The target is a thioredoxin-like fold domain-containing protein from Thermus.

Target sequence: MVAGGLILALGFLWAWTGVPREPVVLTPWLMAEAWPRRGEPYVLVFTDPLCPFCQRLEAGLAGDDALKPYVRFAPVLGHEGSYEAWLFRLVHEGWSEDEARVWLERGAEEARASGVRLTPTTVVVDGGVSKKTLVGFTAYARWRKEVMDALAGR

Starting binder: MTRKEFFKEFHKEFKEYVEELKEEFKSKNDSDSDDDDDDDDEIEAIAYAYYIRLFPKKYRKFLKENQ

Computed backbone of the complex, before any changes:
């Protein structure tokens, strides 16, 4: 009982005190090849089609014509079948299967090298640097506000 | 069946589903709207969201049946 309570308290304190995790590293490949290619500022979303929170984020994005033009994706393979689910997505978007496989294999390595551990993770990029990093997702309106504020320099 | 063949059949099934939804929506919508592109995009997004959620179950079933 006491040991269980202490573990929960330490876990909660960790989240509250915000012991720094390693920042997301924007590798040259991520800046160049995250899909679609876009100039700055942009919103880099590390995503996995099989992640329920990613699905909810992207459902909100589908109807957001103001924000969509800024968004780029980096692939995360966090579940069994995530690679094939990503292939389905990319081919649906017009990629050849061969190009999609090359991008996915390299992009998954680059996403791991960036230090991202949770999906979705969002990085607002301007001037070659992260202006904002959001780990996780709870509600589209809150996520959108944070992202739009960061895009505006706020 | 290979993984490549499974993928192609799943994608073909998805495309057929999208076209069925477009036909159903068009047949039930009797308005003189000119903005079919917006409706088609929404229909396709709904279909994609449905099929991406089906993918893990179908893929795992495929793997078990083709071990």

Every structure and effect on binding described here is computed rather than measured.

## Mutant 1

Would F10Q with I52S hurt how the starting binder sticks to the target?

Prediction: No, it should help greatly. The starting design has no reliable placement, whereas this mutant docks, with Gln10 grazing target Phe88 and Ser52 grazing target Pro49, Leu50 and Ala85. Such light contacts hardly explain the gain, though shedding bulk may let the helices settle. This becomes the current lead.

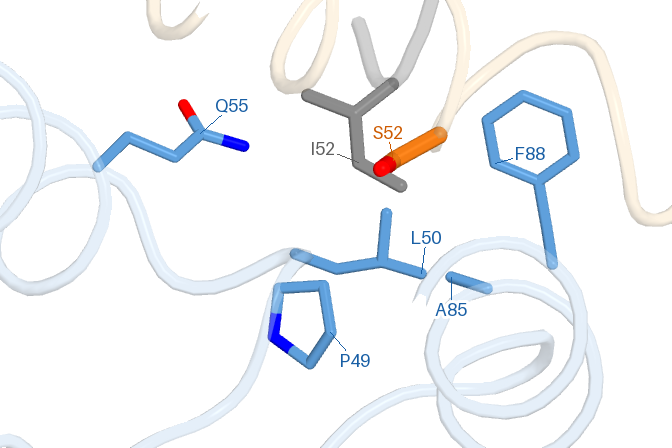
I52S near target Pro49, Leu50, Ala85 and Phe88, with the old side chain gray, the new one orange and target residues blue. Here and below, any dashes link polar atoms that lie close in one sampled model; a bond that most other predictions lack is treated as absent in the text.

## Mutant 2

Should the F14L, D38E, E42I mutant bind worse than the current lead?

Prediction: No, about the same. Leu14 keeps the phenylalanine's contact with target Phe88 and adds His92. Glu38 sits clear of the like-charged target Asp65, and Ile42 rests against target Gly63. These shifts bring no net benefit, so the lead stays.

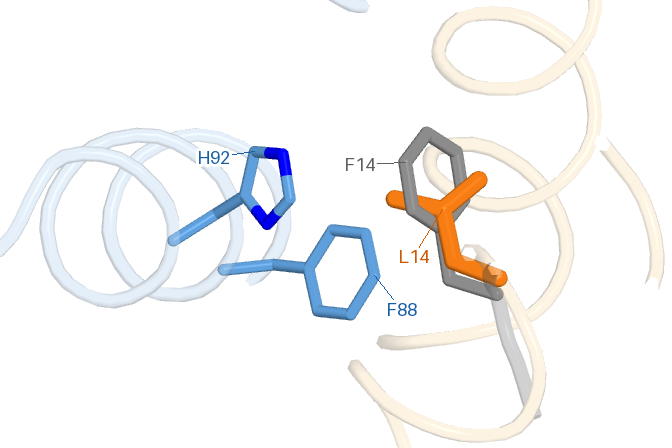
F14L beside target Phe88 and His92.

## Mutant 3

Would F7S, D41F and A45H make a stronger or weaker binder?

Prediction: Much weaker, with no dependable docking. In the lead, Phe7 lies against target Leu87, Val91 and Glu97, Asp41 pairs with target Lys68, and Ala45 meets target Ala59. Lost nonpolar contact, a lost salt bridge or crowding could each contribute.

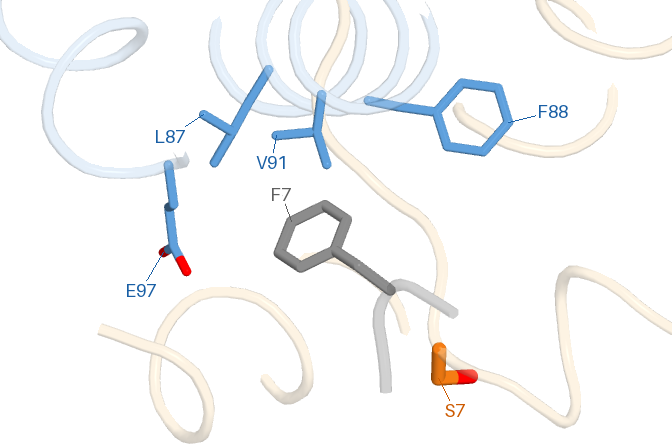
F7S overlaid on the lead's pose, near target Leu87, Phe88, Val91 and Glu97.

## Mutant 4

Do H11K and E42I leave binding intact?

Prediction: Yes, essentially untouched. Lys11 meets target His92 as the histidine does. Ile42 lies against target Ala62 and Gly63, where glutamate only skims the helix, and binder Arg3 gains contact with target Glu97. Neither swap is kept.

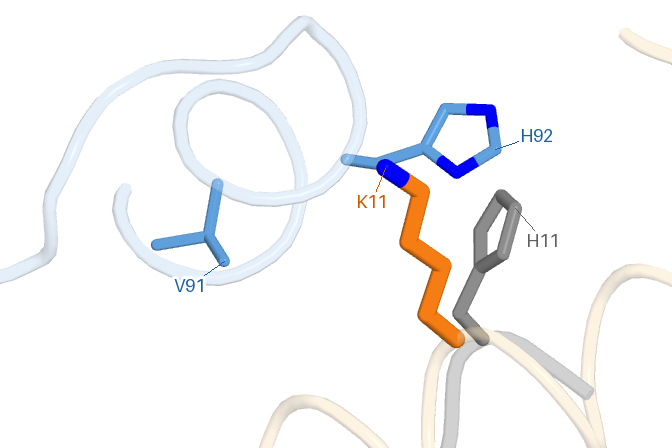
H11K beside target Val91 and His92.

## Mutant 5

Does the H11K, F14L mutant retain, exceed or fall short of the current lead's binding?

Prediction: It falls short. Lys11 still touches target His92, and Leu14 reaches both Phe88 and His92, so the contacts do not explain the drop. Each swap appears earlier in a neutral mutant containing E42I, which may have offset a cost.

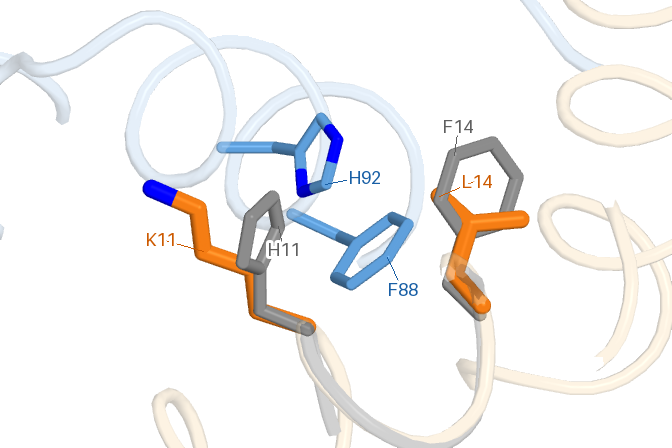
H11K and F14L beside target Phe88 and His92.

## Mutant 6

Would K15D, D41N and E42I hurt the binder's hold?

Prediction: No, they should help. Lys15 has no lasting partner, but Asp15 hydrogen-bonds to target His92, as binder Tyr48 now does too. Asn41 gives up a salt bridge to target Lys68 while removing a negative charge near target Asp65. Ile42 covers target Ala62 and Gly63, small residues that plausibly leave room for a branched side chain. All three swaps enter the current lead.

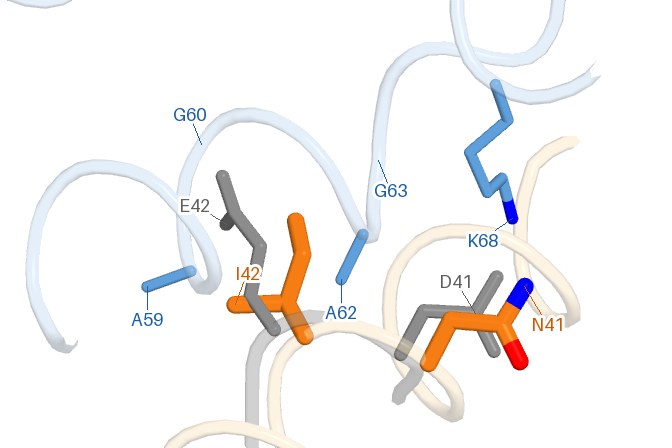
D41N and E42I near target Ala62, Gly63 and Lys68.

## Mutant 7

Should the F14L, D38E, Y48M mutant bind worse than the current lead?

Prediction: No, it should bind better. Met48 loses the tyrosine's hydrogen bond to target His92 but still spans Phe88, Arg89 and His92. Leu14 and Glu38 keep their predecessors' partners, while binder Phe7 gains target Phe88. Slimmer side chains may fit better around that ring, though no swap is isolated. All three carry forward.

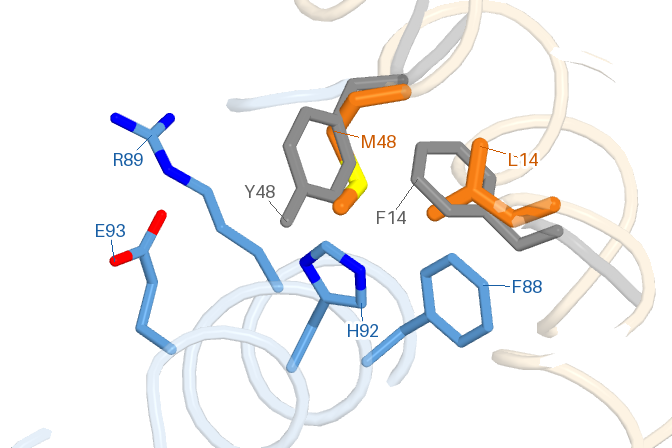
Y48M and F14L around target Phe88, Arg89 and His92.

## Mutant 8

With F7N and F55Y, is the binder stronger or weaker?

Prediction: Far weaker. Phe7 covers target Leu87, Phe88, Val91 and Glu97, whereas the small, polar Asn7 holds none of them steadily. Binder His11 and Tyr59 also lose hydrogen bonds. Tyr55 still meets target Glu84 and Phe88, which suggests trouble at position 7 without clearing F55Y.

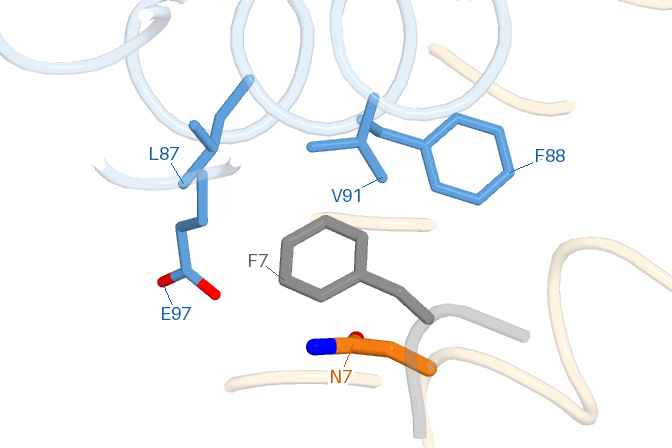
F7N near target Leu87, Phe88, Val91 and Glu97.

## Mutant 9

Does binding stay intact with I42N, M48Y and Y59H?

Prediction: No, it is severely impaired. His59 lacks the tyrosine's hydrogen bonds to target Glu97 and Arg101, Asn42 leaves target Gly63, and binder Arg60 loses its salt bridge to target Glu80. Tyr48 adds hydrogen bonds to target His92 and the Arg89 backbone, apparently too little compensation.

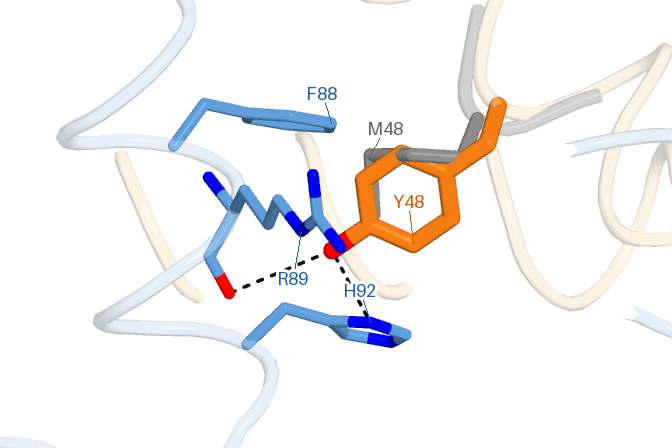
M48Y beside target Phe88, Arg89 and His92.

## Mutant 10

Does the R3E, H11M, I42A mutant match, exceed or fall short of the current lead?

Prediction: It falls short. Glu3 trades a salt bridge with target Glu97 for one with Arg101, and now sits near the like-charged Glu97. Met11 keeps the histidine's neighbours but loses its hydrogen bond to the backbone of target Phe88. Ala42 no longer reaches target Gly63, and binder Tyr59 loses its bond to Glu97.

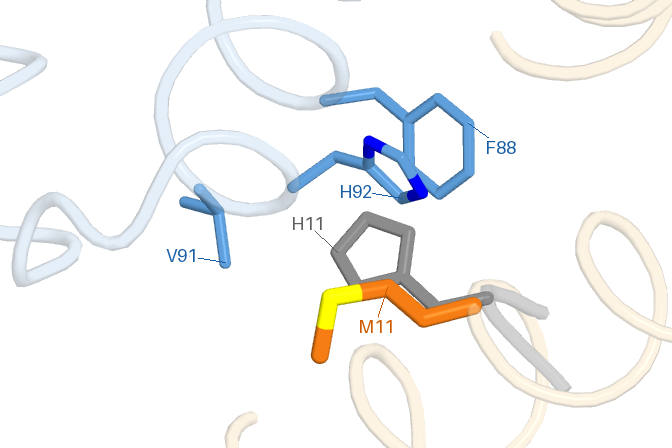
H11M near target Phe88, Val91 and His92, with the old binder overlaid on the new pose.

## Mutant 11

Would H11K, D34E and M48L hurt binding?

Prediction: Yes, badly. Lys11 keeps only target His92, losing Val91 and Phe88, including the backbone hydrogen bond. Leu48 touches only target Phe88, perhaps lacking methionine's reach to Arg89 and His92. Binder position 34 has no regular partner either way.

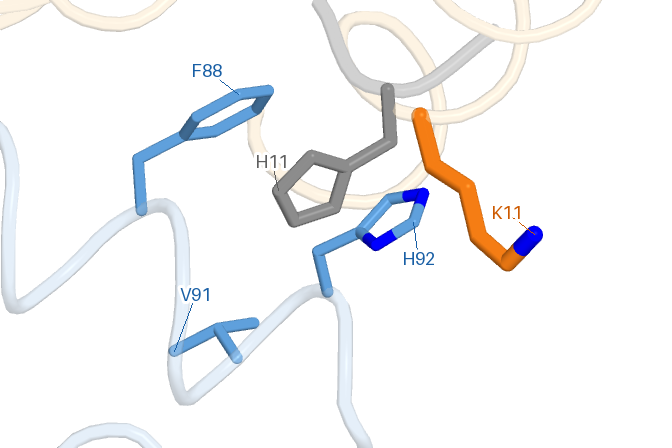
H11K near target Phe88, Val91 and His92.

## Mutant 12

Should the A45Y, I46F, M48H mutant bind less well than the current lead?

Prediction: Yes, less well. Tyr45 spreads over target Gln55, Glu58, Ala59 and Ala62, and Phe46 meets Ala59, where the old residues make only glancing contact. However, His48 loses target Phe88 and Arg89, and binder Ile42 and Tyr59 lose packing. The added bulk seems not to repay these losses.

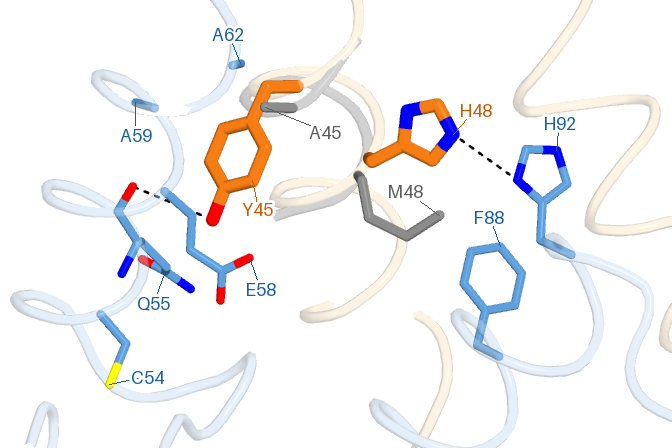
A45Y and M48H near target Gln55, Glu58, Ala59, Ala62, Phe88 and His92.

## Mutant 13

Would you call the binder stronger or weaker after I42W, Y59F and R60Q?

Prediction: Much weaker, and its placement becomes uncertain. Phe59 lacks the hydroxyl for bonding to target Glu97 and Arg101, and Gln60 lacks the charge that pairs with target Glu80 and Glu84. Trp42 may also be too large beside target Gly63.

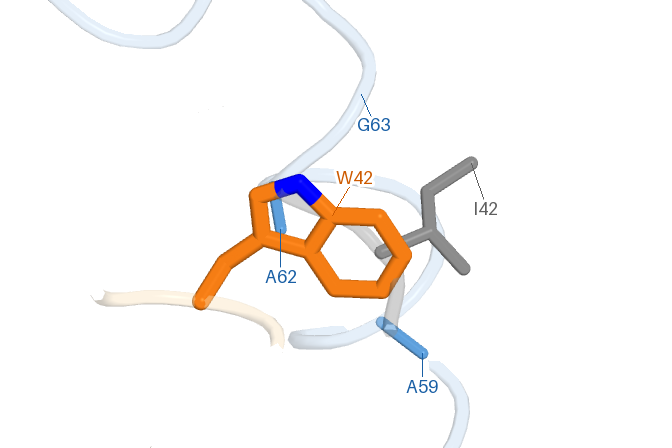
I42W overlaid on the lead's pose, near target Ala59, Ala62 and Gly63.

## Mutant 14

Do D15V and M48Y leave binding intact?

Prediction: No, they impair it greatly, leaving no trustworthy binding mode. Valine's side chain cannot replace the hydrogen bond from Asp15 to target His92. Earlier leads dock with Tyr48, even without Asp15, so the fault may lie with valine itself or with the combination.

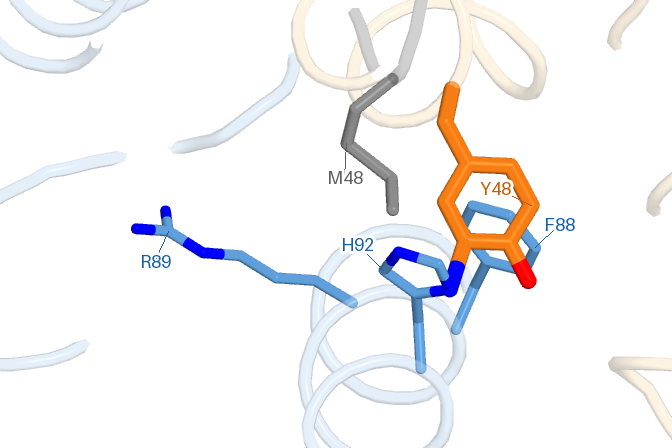
M48Y near target Phe88, Arg89 and His92.

## Mutant 15

Does the F7L, Y59N mutant retain, exceed or fall short of the current lead's binding?

Prediction: It falls far short, with no convincing placement. Leucine may cover the target patch around Leu87 and Val91 less fully than Phe7, and Asn59 is probably too short to reach target Glu97 and Arg101.

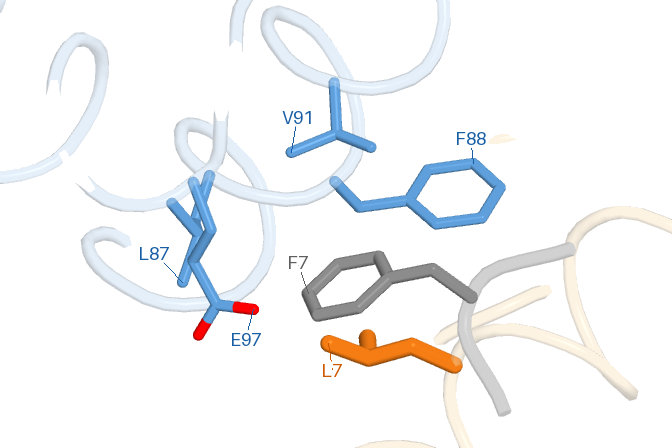
F7L near target Leu87, Phe88, Val91 and Glu97.

## Mutant 16

Would E38D, M48D and F55Y hurt how the binder sticks?

Prediction: Yes, severely, and it no longer docks reliably. Asp48 would put a short, charged side chain where methionine lies against target Phe88, which is probably costly. The shorter Asp38 near target Asp65, or the Tyr55 hydroxyl near target Glu84, may also contribute.

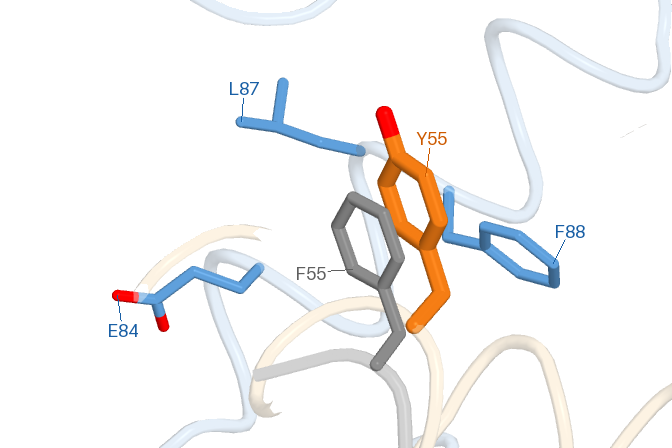
F55Y overlaid on the lead's pose, near target Glu84, Leu87 and Phe88.

## Which design comes out best?

Mutant 7 is predicted to bind far better than the start, with a confidently modelled interface. It carries F10Q, F14L, K15D, D38E, D41N, E42I, Y48M and I52S.

Final binder: MTRKEFFKEQHKELDEYVEELKEEFKSKNDSDSDDDDEDDNIIEAIAMAYYSRLFPKKYRKFLKENQ

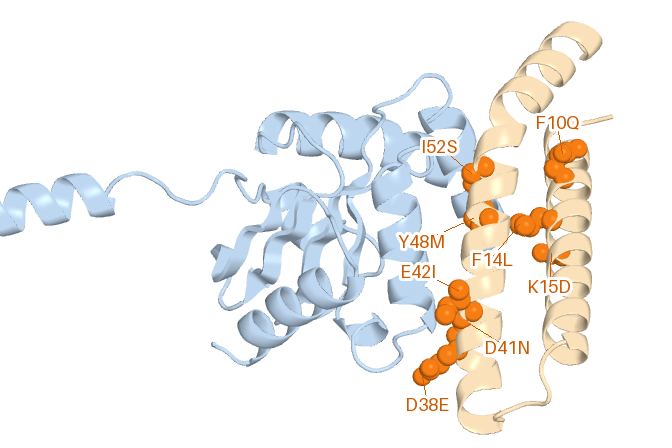
The final complex, with the target pale blue, the binder pale orange and side chains that differ from the start as orange spheres.

## What does this target want from a binder?

The predictions favor nonpolar cover around target Phe88 from both binder helices: aromatic Phe7, Tyr51 and Phe55, alongside Leu14 and a long, flexible Met48. They also favor Gln10 and Ser52 together over the original hydrophobic pair.

Polar partners surround this core. Binder His11 bonds to the target's Phe88 backbone, Asp15 to His92, and Tyr59 to Glu97 and Arg101. Binder Arg3 pairs with target Glu97, and Arg60 with Glu80 and Glu84. Against target Ala62 and Gly63, the favored design places neutral Asn41 and branched Ile42.

Because the swaps come in groups, individual roles remain inferences. Still, the predictions argue against shrinking Phe7, giving up the hydrogen bonds of His11, Asp15 or Tyr59, or putting a shorter or charged residue at position 48.